# Redesigning a minibinder for protein-L-isoaspartate(D-aspartate) O-methyltransferase

The target is protein-L-isoaspartate(D-aspartate) O-methyltransferase from leotiomyceta.

Target sequence: MHARAVELLLPYLLPMAEDDRSSEDAVKTVGVNGRPRRVLDIGSGSGFLVHVFAELVGDKSRVVGLDHLTELRNLGEANMRKFDEGVRFLESGRVQFHQGDGRDGWDAVDTMTGSDHGWDVIHVGAGAIRLHEELVRQLRCPGRLFIPLAEEERWSSVQYIWTVDKDENGCICKTKHSLAEFVWLMNAPTEPVVYSQEGDV

Starting binder: QSSSEEEKVSIFSQLFKKLESLDFKEFSSEDEVKEKATEIAEDFLEENGVDSEDAKEMLKKFVKVVVLMYKYLN

A model of the two together, with the target as the first chain:
Amino acid sequence: MHARAVELLLPYLLPMAEDDRSSEDAVKTVGVNGRPRRVLDIGSGSGFLVHVFAELVGDKSRVVGLDHLTELRNLGEANMRKFDEGVRFLESGRVQFHQGDGRDGWDAVDTMTGSDHGWDVIHVGAGAIRLHEELVRQLRCPGRLFIPLAEEERWSSVQYIWTVDKDENGCICKTKHSLAEFVWLMNAPTEPVVYSQEGDV
Amino acid sequence: QSSSEEEKVSIFSQLFKKLESLDFKEFSSEDEVKEKATEIAEDFLEENGVDSEDAKEMLKKFVKVVVLMYKYLN
């Protein structure tokens, strides 16, 4: 389920209401208040998370789904078109689906010119062998990358969820979270692993 | 004990977790899912003393997300 991704990304997805701040010294661990969100979903697949992100962000925000398989890129767009609001997201440009290699991120074409490119949120929906530095570079300040990383030295398909936070000063903090799932193929028949078939994202 | 934006974000994350626990097999329509998700979200906000217009708007967004989950699974 994608619930863990939404939970960890929520502080960076939500628009902050300006009248809800208690003081100017309030917590700075959430996304920039009033800044439209830019969200990249790598491995967009069925388009489900792209749709969820589009519902959670504000009206001026942008969500891009990226998949390396053209068939999946097309599936995501087609699924979104099954919803009236989904059609509006696509027609307004609030949601876009593209084919491409997710390891290079996405240098959005219709983004603002100037110095404020990048993503408030990057979500990687398929397991990766390593953290690709281009994804970290494309994070805004502040911004969060969600990425499941495989344990290369281990035999199993065990993956751990990582978040990589870039703070408002551009400082990087990497956090290893609990396992997306424990995969003891022989010892846990009721908890199958199904994530990525190949760690070569 | 955080009483500012941290507390509000944490409360919304807790609400989302609660809504994710819905068993979609118990429902026969998206309207039933919407009604139940709305009830849960309203009860949760009331239990936590949250009564802002931003919270009400976020409740609507989360209910939409739960309905999307139901529709993508069916």

Plausible as they may be, all the structures and binding effects here are computed, not measured.

## Round 1: F12→V and E20→K

Problem: In the binder's first helix, F12 grazes target L10 and L14, and E20 rests on target A3. What do a smaller side chain and a reversed charge do?

Solution: Computed binding is about the same, so the starting design stays. V12 only brushes the target, while K20 forms a salt bridge with target E7. Either neither change matters much, or they cancel.

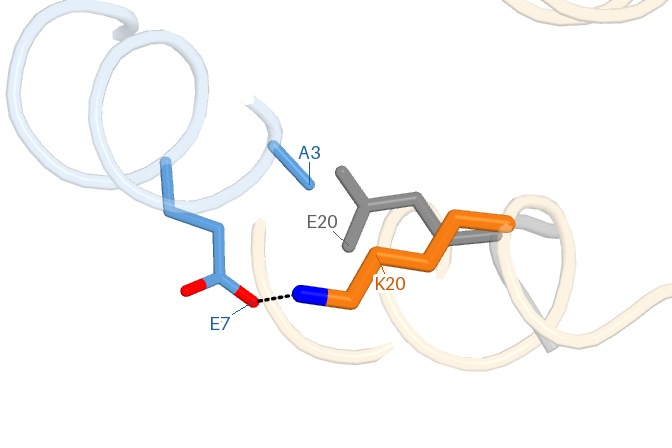
E20→K beside target A3 and E7, with the old side chain gray, the new one orange and target residues blue. These views use one predicted model apiece and draw its polar contacts as dashes; the text follows the consensus of the predictions, so the two can differ.

## Round 2: K64→P, M69→G and Y72→H

Problem: In the binder's third helix, K64 skims target E55 and M69 lies against target F48. Y72 sits among target F48, H51, N79 and F83, hydrogen bonding to H51. What if all three change?

Solution: The predicted loss is large, and no reliable binding pose emerges. Proline and glycine both tend to destabilize helices, and histidine offers less surface than tyrosine, so any of them could contribute.

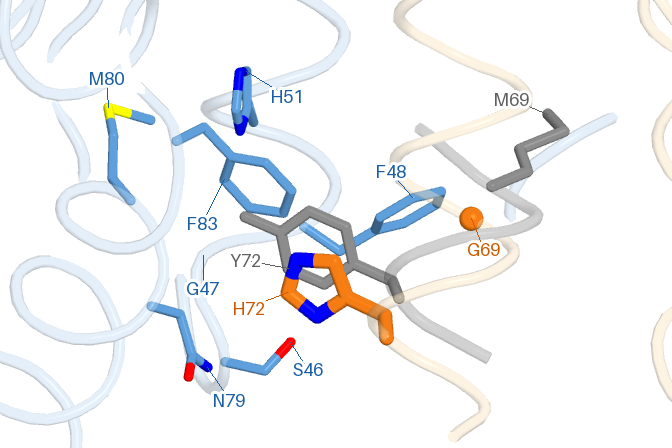
Y72→H and M69→G, with target F48, H51, N79 and F83.

## Round 3: E6→I, K61→N and L68→G

Problem: Binder E6, in the first helix, has no lasting target contact. In the third, K61 leans on target L56 and hydrogen bonds to its backbone, while L68 meets target H51, E55 and F83. How does this trio of substitutions fare?

Solution: It comes out far behind in the prediction, with no dependable placement on the target. Asparagine may be too short to reach the backbone, and glycine removes a nonpolar side chain, but their effects cannot be separated.

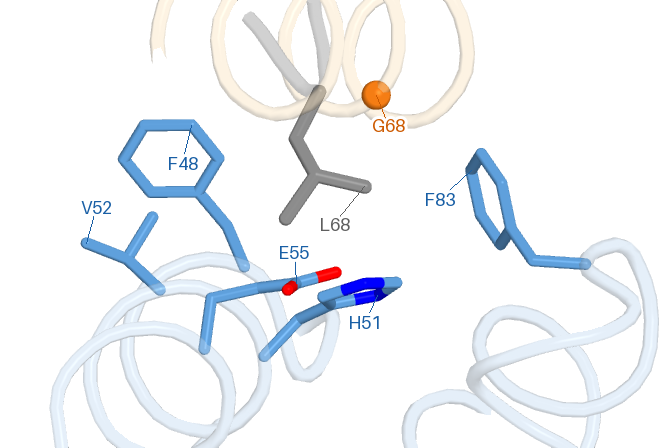
L68→G, with target H51, V52, E55 and F83.

## Round 4: S4→K, V65→K and Y72→H

Problem: Binder S4, early in the first helix, has no steady partner. V65, in the third, nestles against target V52 and L56, and Y72 hydrogen bonds to target H51. What comes of two lysines and a histidine?

Solution: The modelled interaction gets much weaker, and the pose is uncertain. A charge facing two nonpolar target residues is a likely cost, as is losing the tyrosine.

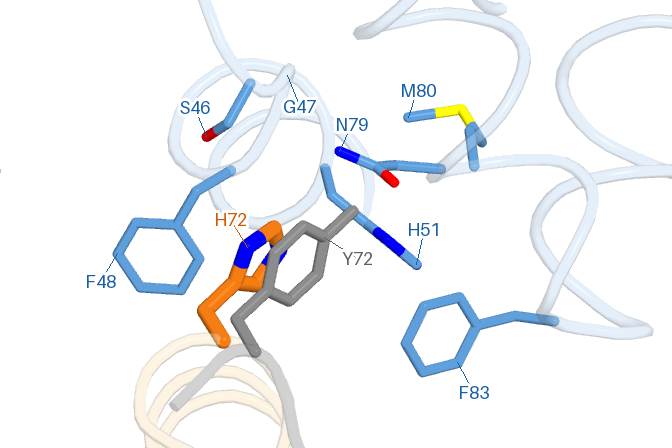
Y72→H laid onto the earlier design's pose, near target F48, H51 and F83.

## Round 5: K61→G

Problem: Binder K61 both touches target L56 and hydrogen bonds to its backbone. What happens without this side chain?

Solution: Computed binding goes down. The binder shifts, the hydrogen bond disappears, and G61 hardly reaches L56. Lysine's length and amino group probably help here, though glycine may also loosen the helix.

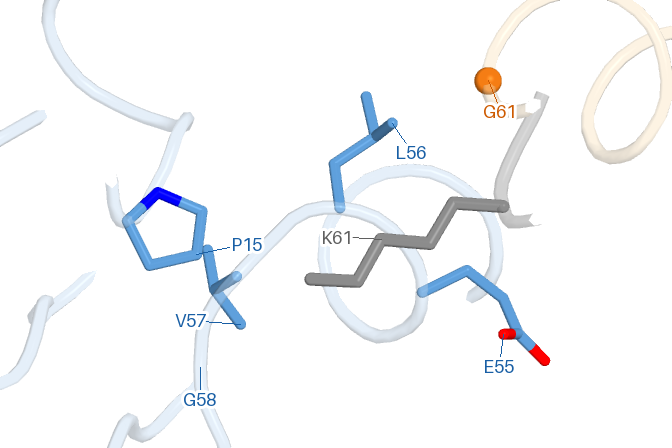
K61→G, with target P15, E55 and L56.

## Round 6: Y72→L

Problem: Binder Y72 contacts target F48, H51, N79 and F83. What does a nonpolar side chain without a ring do here?

Solution: The variant is predicted to bind far worse. In a shifted pose, L72 keeps only the contact with F48, and the hydrogen bond to H51 is gone. This lone substitution suggests that the target's aromatic patch favors a broad ring with a hydrogen-bonding tip.

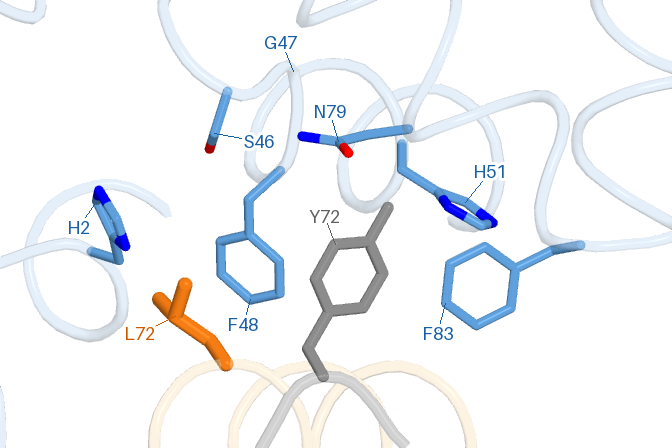
Y72→L, with target F48, H51, N79 and F83.

## Round 7: K64→L and M69→R

Problem: Binder K64 just reaches target E55, and M69 rests on target F48. What if the positive charge moves from position 64 to 69?

Solution: The prediction is roughly level, and the starting design remains the best design so far. L64 settles against E55, and R69 still meets F48, perhaps because arginine's long side chain can also lie against a ring. Elsewhere, binder K61 loses its hydrogen bond, which may offset any benefit.

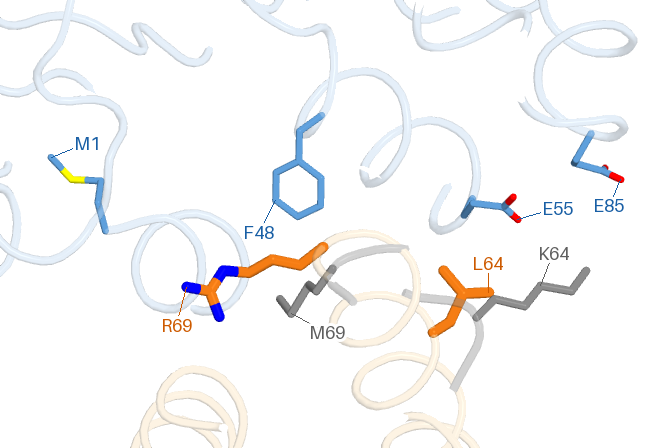
M69→R and K64→L, with target F48 and E55.

## Round 8: K61→E and L68→R

Problem: Binder K61 bonds to the backbone of target L56, and L68 lies against target H51, E55 and F83. How do new charges at both positions play out?

Solution: Computed binding drops sharply, leaving no trustworthy pose. Glutamate cannot donate a hydrogen bond as lysine does, and arginine may fit poorly in leucine's place. Either could be responsible.

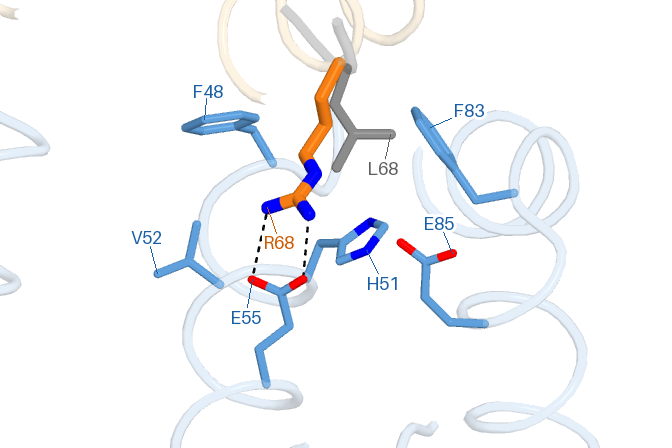
L68→R, with target H51, V52, E55 and F83.

## Round 9: K36→R

Problem: K36, in the binder's second helix, makes no consistent contact with the target. Does exchanging one positive residue for another matter?

Solution: It brings a predicted gain, and this becomes the best design so far, carrying R36 forward. R36 has no steady target contact either, so its contacts do not explain the result. The pose shifts, which suggests an indirect effect.

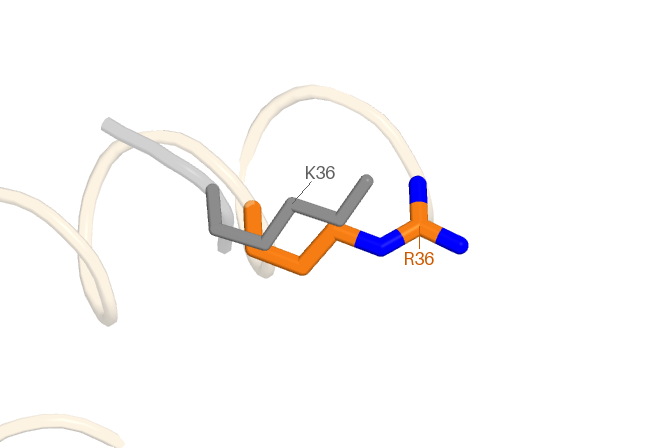
K36→R, with no target residue close enough to draw.

## Round 10: F12→Y and V65→Q

Problem: Binder F12 now touches target V30, while V65 sits against target V52 and L56. What follows from making both more polar?

Solution: The pair falls far behind the best design so far in the prediction. Y12 reaches target V6, L10 and L56, but Q65 keeps only V52, and binder K61 loses its hold on L56. As in round 4, polarity at 65 may suit this nonpolar patch poorly, though neither round isolates it.

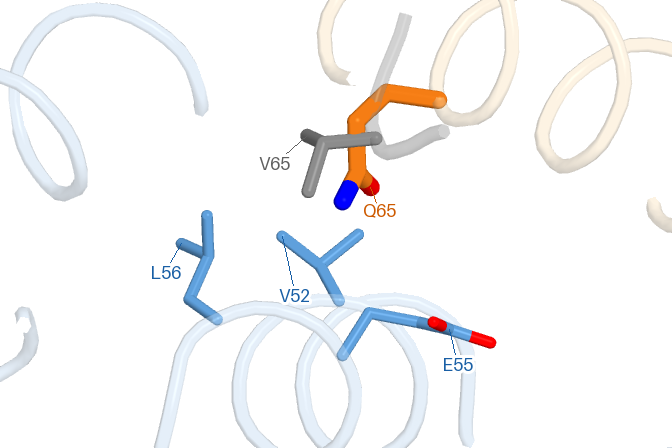
V65→Q, with target V52, E55 and L56.

## Round 11: F16→L, M58→Y and L68→M

Problem: F16, in the binder's first helix, covers target A3 and V6. In the third, M58 meets target L14, and L68 meets target H51 and F83. What does reshaping these side chains do?

Solution: The modelled interaction gets weaker. Binder L16 keeps both partners, Y58 adds a hydrogen bond to the backbone of target P15, and M68 adds target V52 and E55. However, target L56 loses its hydrogen bond with binder K61 and its contact with V65, which may outweigh the additions.

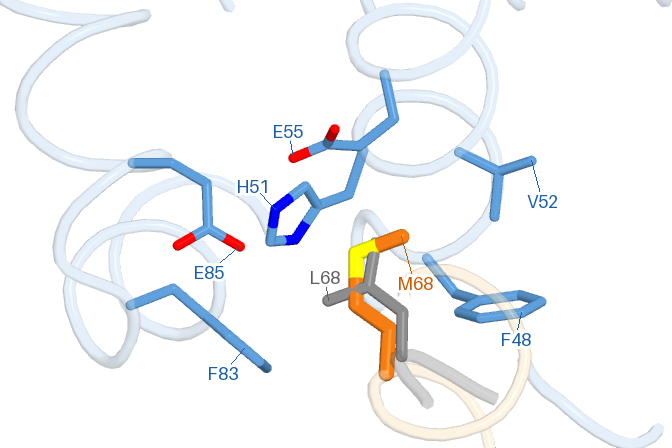
L68→M, with target H51, V52, E55 and F83.

## Round 12: M58→D, M69→V and Y72→I

Problem: Binder M58 touches target L14, M69 touches target F48, and Y72 engages target F48, H51 and F83. How do an acid and two branched side chains compare?

Solution: They are predicted to bind much worse, with no well-defined pose. Round 6 makes the missing tyrosine a likely cause, although a charge beside nonpolar target L14 could add to the cost.

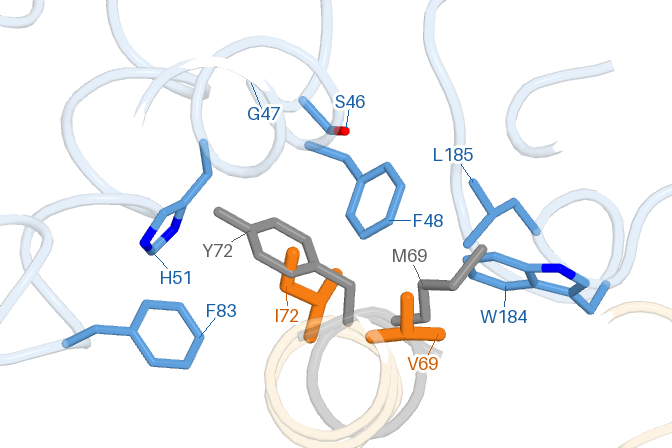
Y72→I and M69→V, with target F48, H51 and F83.

## Round 13: V9→I, S13→Q and K64→I

Problem: In the binder's first helix, V9 has no regular partner and S13 grazes target E7 and L10. K64 lightly brushes target E55. What do two isoleucines and a glutamine change?

Solution: Computed binding goes up, and all three substitutions are kept. I9 reaches target P11, and I64 rests against E55. Q13 lies along target E7, L10 and P11 and hydrogen bonds to the E7 backbone. Longer side chains on the first helix plausibly close a gap, but no single substitution can take the credit.

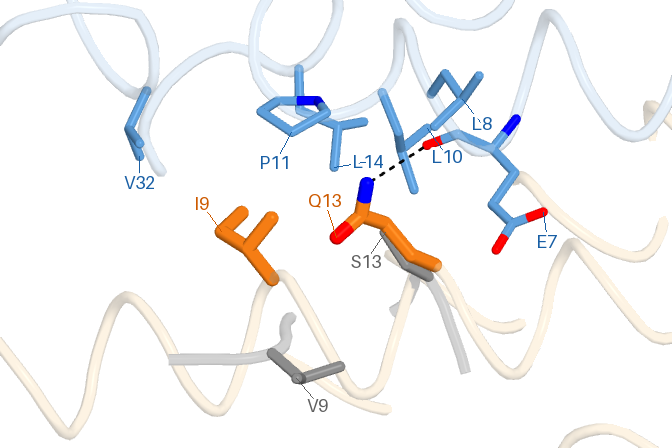
S13→Q and V9→I, with target E7, L10 and P11.

## Round 14: K8→F, I9→T and K17→A

Problem: Along the binder's first helix, K8 lacks a stable contact, I9 touches target P11, and K17 lies on target E7, near the like charge of target R4. What if all three are replaced?

Solution: Predicted binding hardly moves, so none is carried forward. Neither F8 nor T9 holds onto the target, while A17 still meets E7. Relief from charge repulsion may balance the lost P11 contact, or both may be minor.

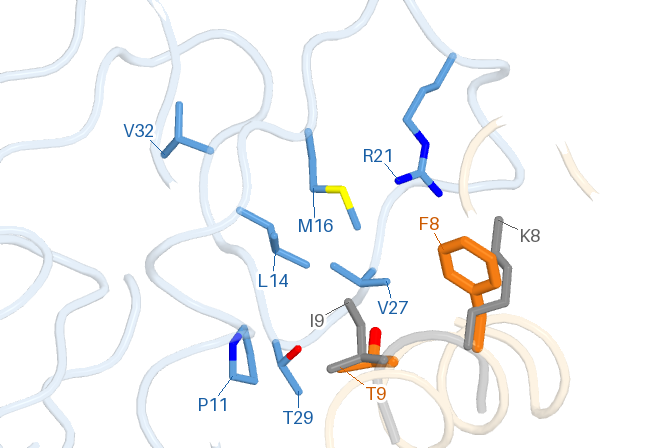
I9→T and K8→F, with target P11, L14 and V27.

## Round 15: E26→A, I64→K and V65→I

Problem: Binder E26 sits in a loop with no steady target contact. I64 meets target E55, and V65 meets target V52 and L56. What happens when 26 is trimmed, lysine returns to 64 and 65 grows?

Solution: The result is a predicted loss. K64 forms a salt bridge with E55 and I65 keeps both partners, but the pose shifts, parting binder Q13 from target P11 and binder L19 from target A3. An exposed salt bridge may be worth too little to compensate.

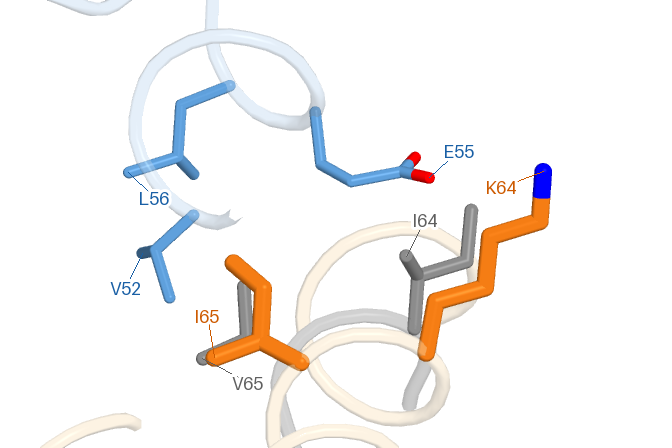
V65→I and I64→K, with target V52, E55 and L56.

## Round 16: F16→Y, K17→L and L68→M

Problem: Binder F16 now lies on target V6 and L10, K17 on target E7, and L68 on target H51, V52 and F83. How do tyrosine, leucine and methionine do in their places?

Solution: Computed binding goes down steeply. Y16 moves to target A3, L17 has no lasting contact, and M68 trades F83 for target E55. Binder K61 also loses its hydrogen bond. The new hydroxyl may disfavor the nonpolar surface, and M68 accompanies a predicted loss for the second time, but neither is tested alone.

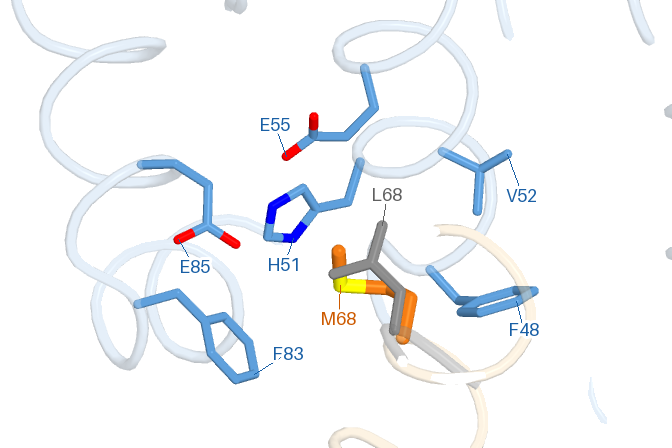
L68→M, near target F48, H51, V52, E55 and F83.

## Round 17: F16→I and E57→D

Problem: Binder F16 contacts target V6 and L10, while E57, in the third helix, has no steady partner. What does making both smaller do?

Solution: The variant comes out ahead in the prediction, and both substitutions stay. I16 fits against target V6 and E7, and binder Y72 gains target S46, although K61 loses its hydrogen bond. A compact, branched residue at 16 may let the binder seat better, but D57 could also contribute.

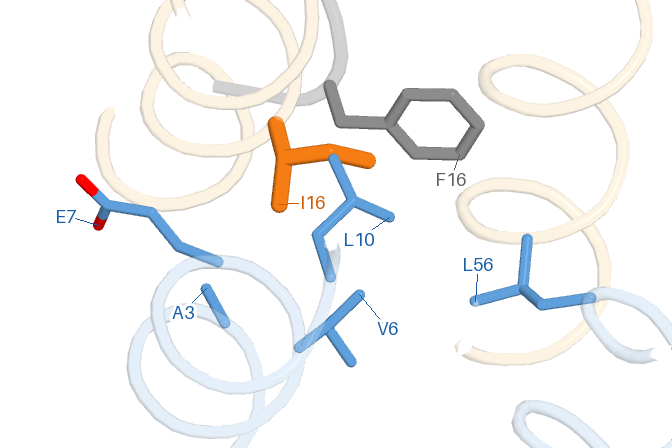
F16→I, with target A3, V6, E7 and L10.

## The final design

The best design overall comes from round 17. It carries V9→I, S13→Q, F16→I, K36→R, E57→D and K64→I, and is predicted to bind far better than the start, with a confidently modelled interface.

Final sequence: QSSSEEEKISIFQQLIKKLESLDFKEFSSEDEVKERATEIAEDFLEENGVDSEDAKDMLKKFVIVVVLMYKYLN

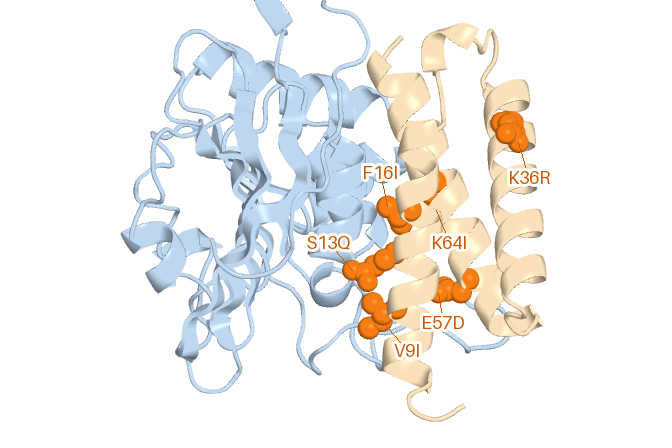
The final complex, with the target pale blue, the binder pale orange and side chains that differ from the start as orange spheres.

## What this target wants from a binder

The predictions most clearly favor tyrosine at binder position 72, where it meets target F48, H51 and F83 and hydrogen bonds to H51. They also favor lysine over glycine at 61, against target L56, although the final design manages without its hydrogen bond. Evidence from combined substitutions points to valine at 65 and leucine at 68, both nonpolar and both beside target V52. Isoleucine at 64 sits on target E55, while 69 appears to accept a long side chain, methionine or arginine, on target F48.

On the binder's first helix, the favored combination is isoleucine at 9 and 16 with glutamine at 13, covering target V6, E7, L10 and P11. Arginine at 36 helps in the prediction for reasons that remain unclear.

The predictions argue against removing the ring at 72, putting glycine or proline in the third helix, or placing polar or charged residues at 65 and 68. They also give little reason to chase salt bridges, since neither variant that adds one comes out ahead.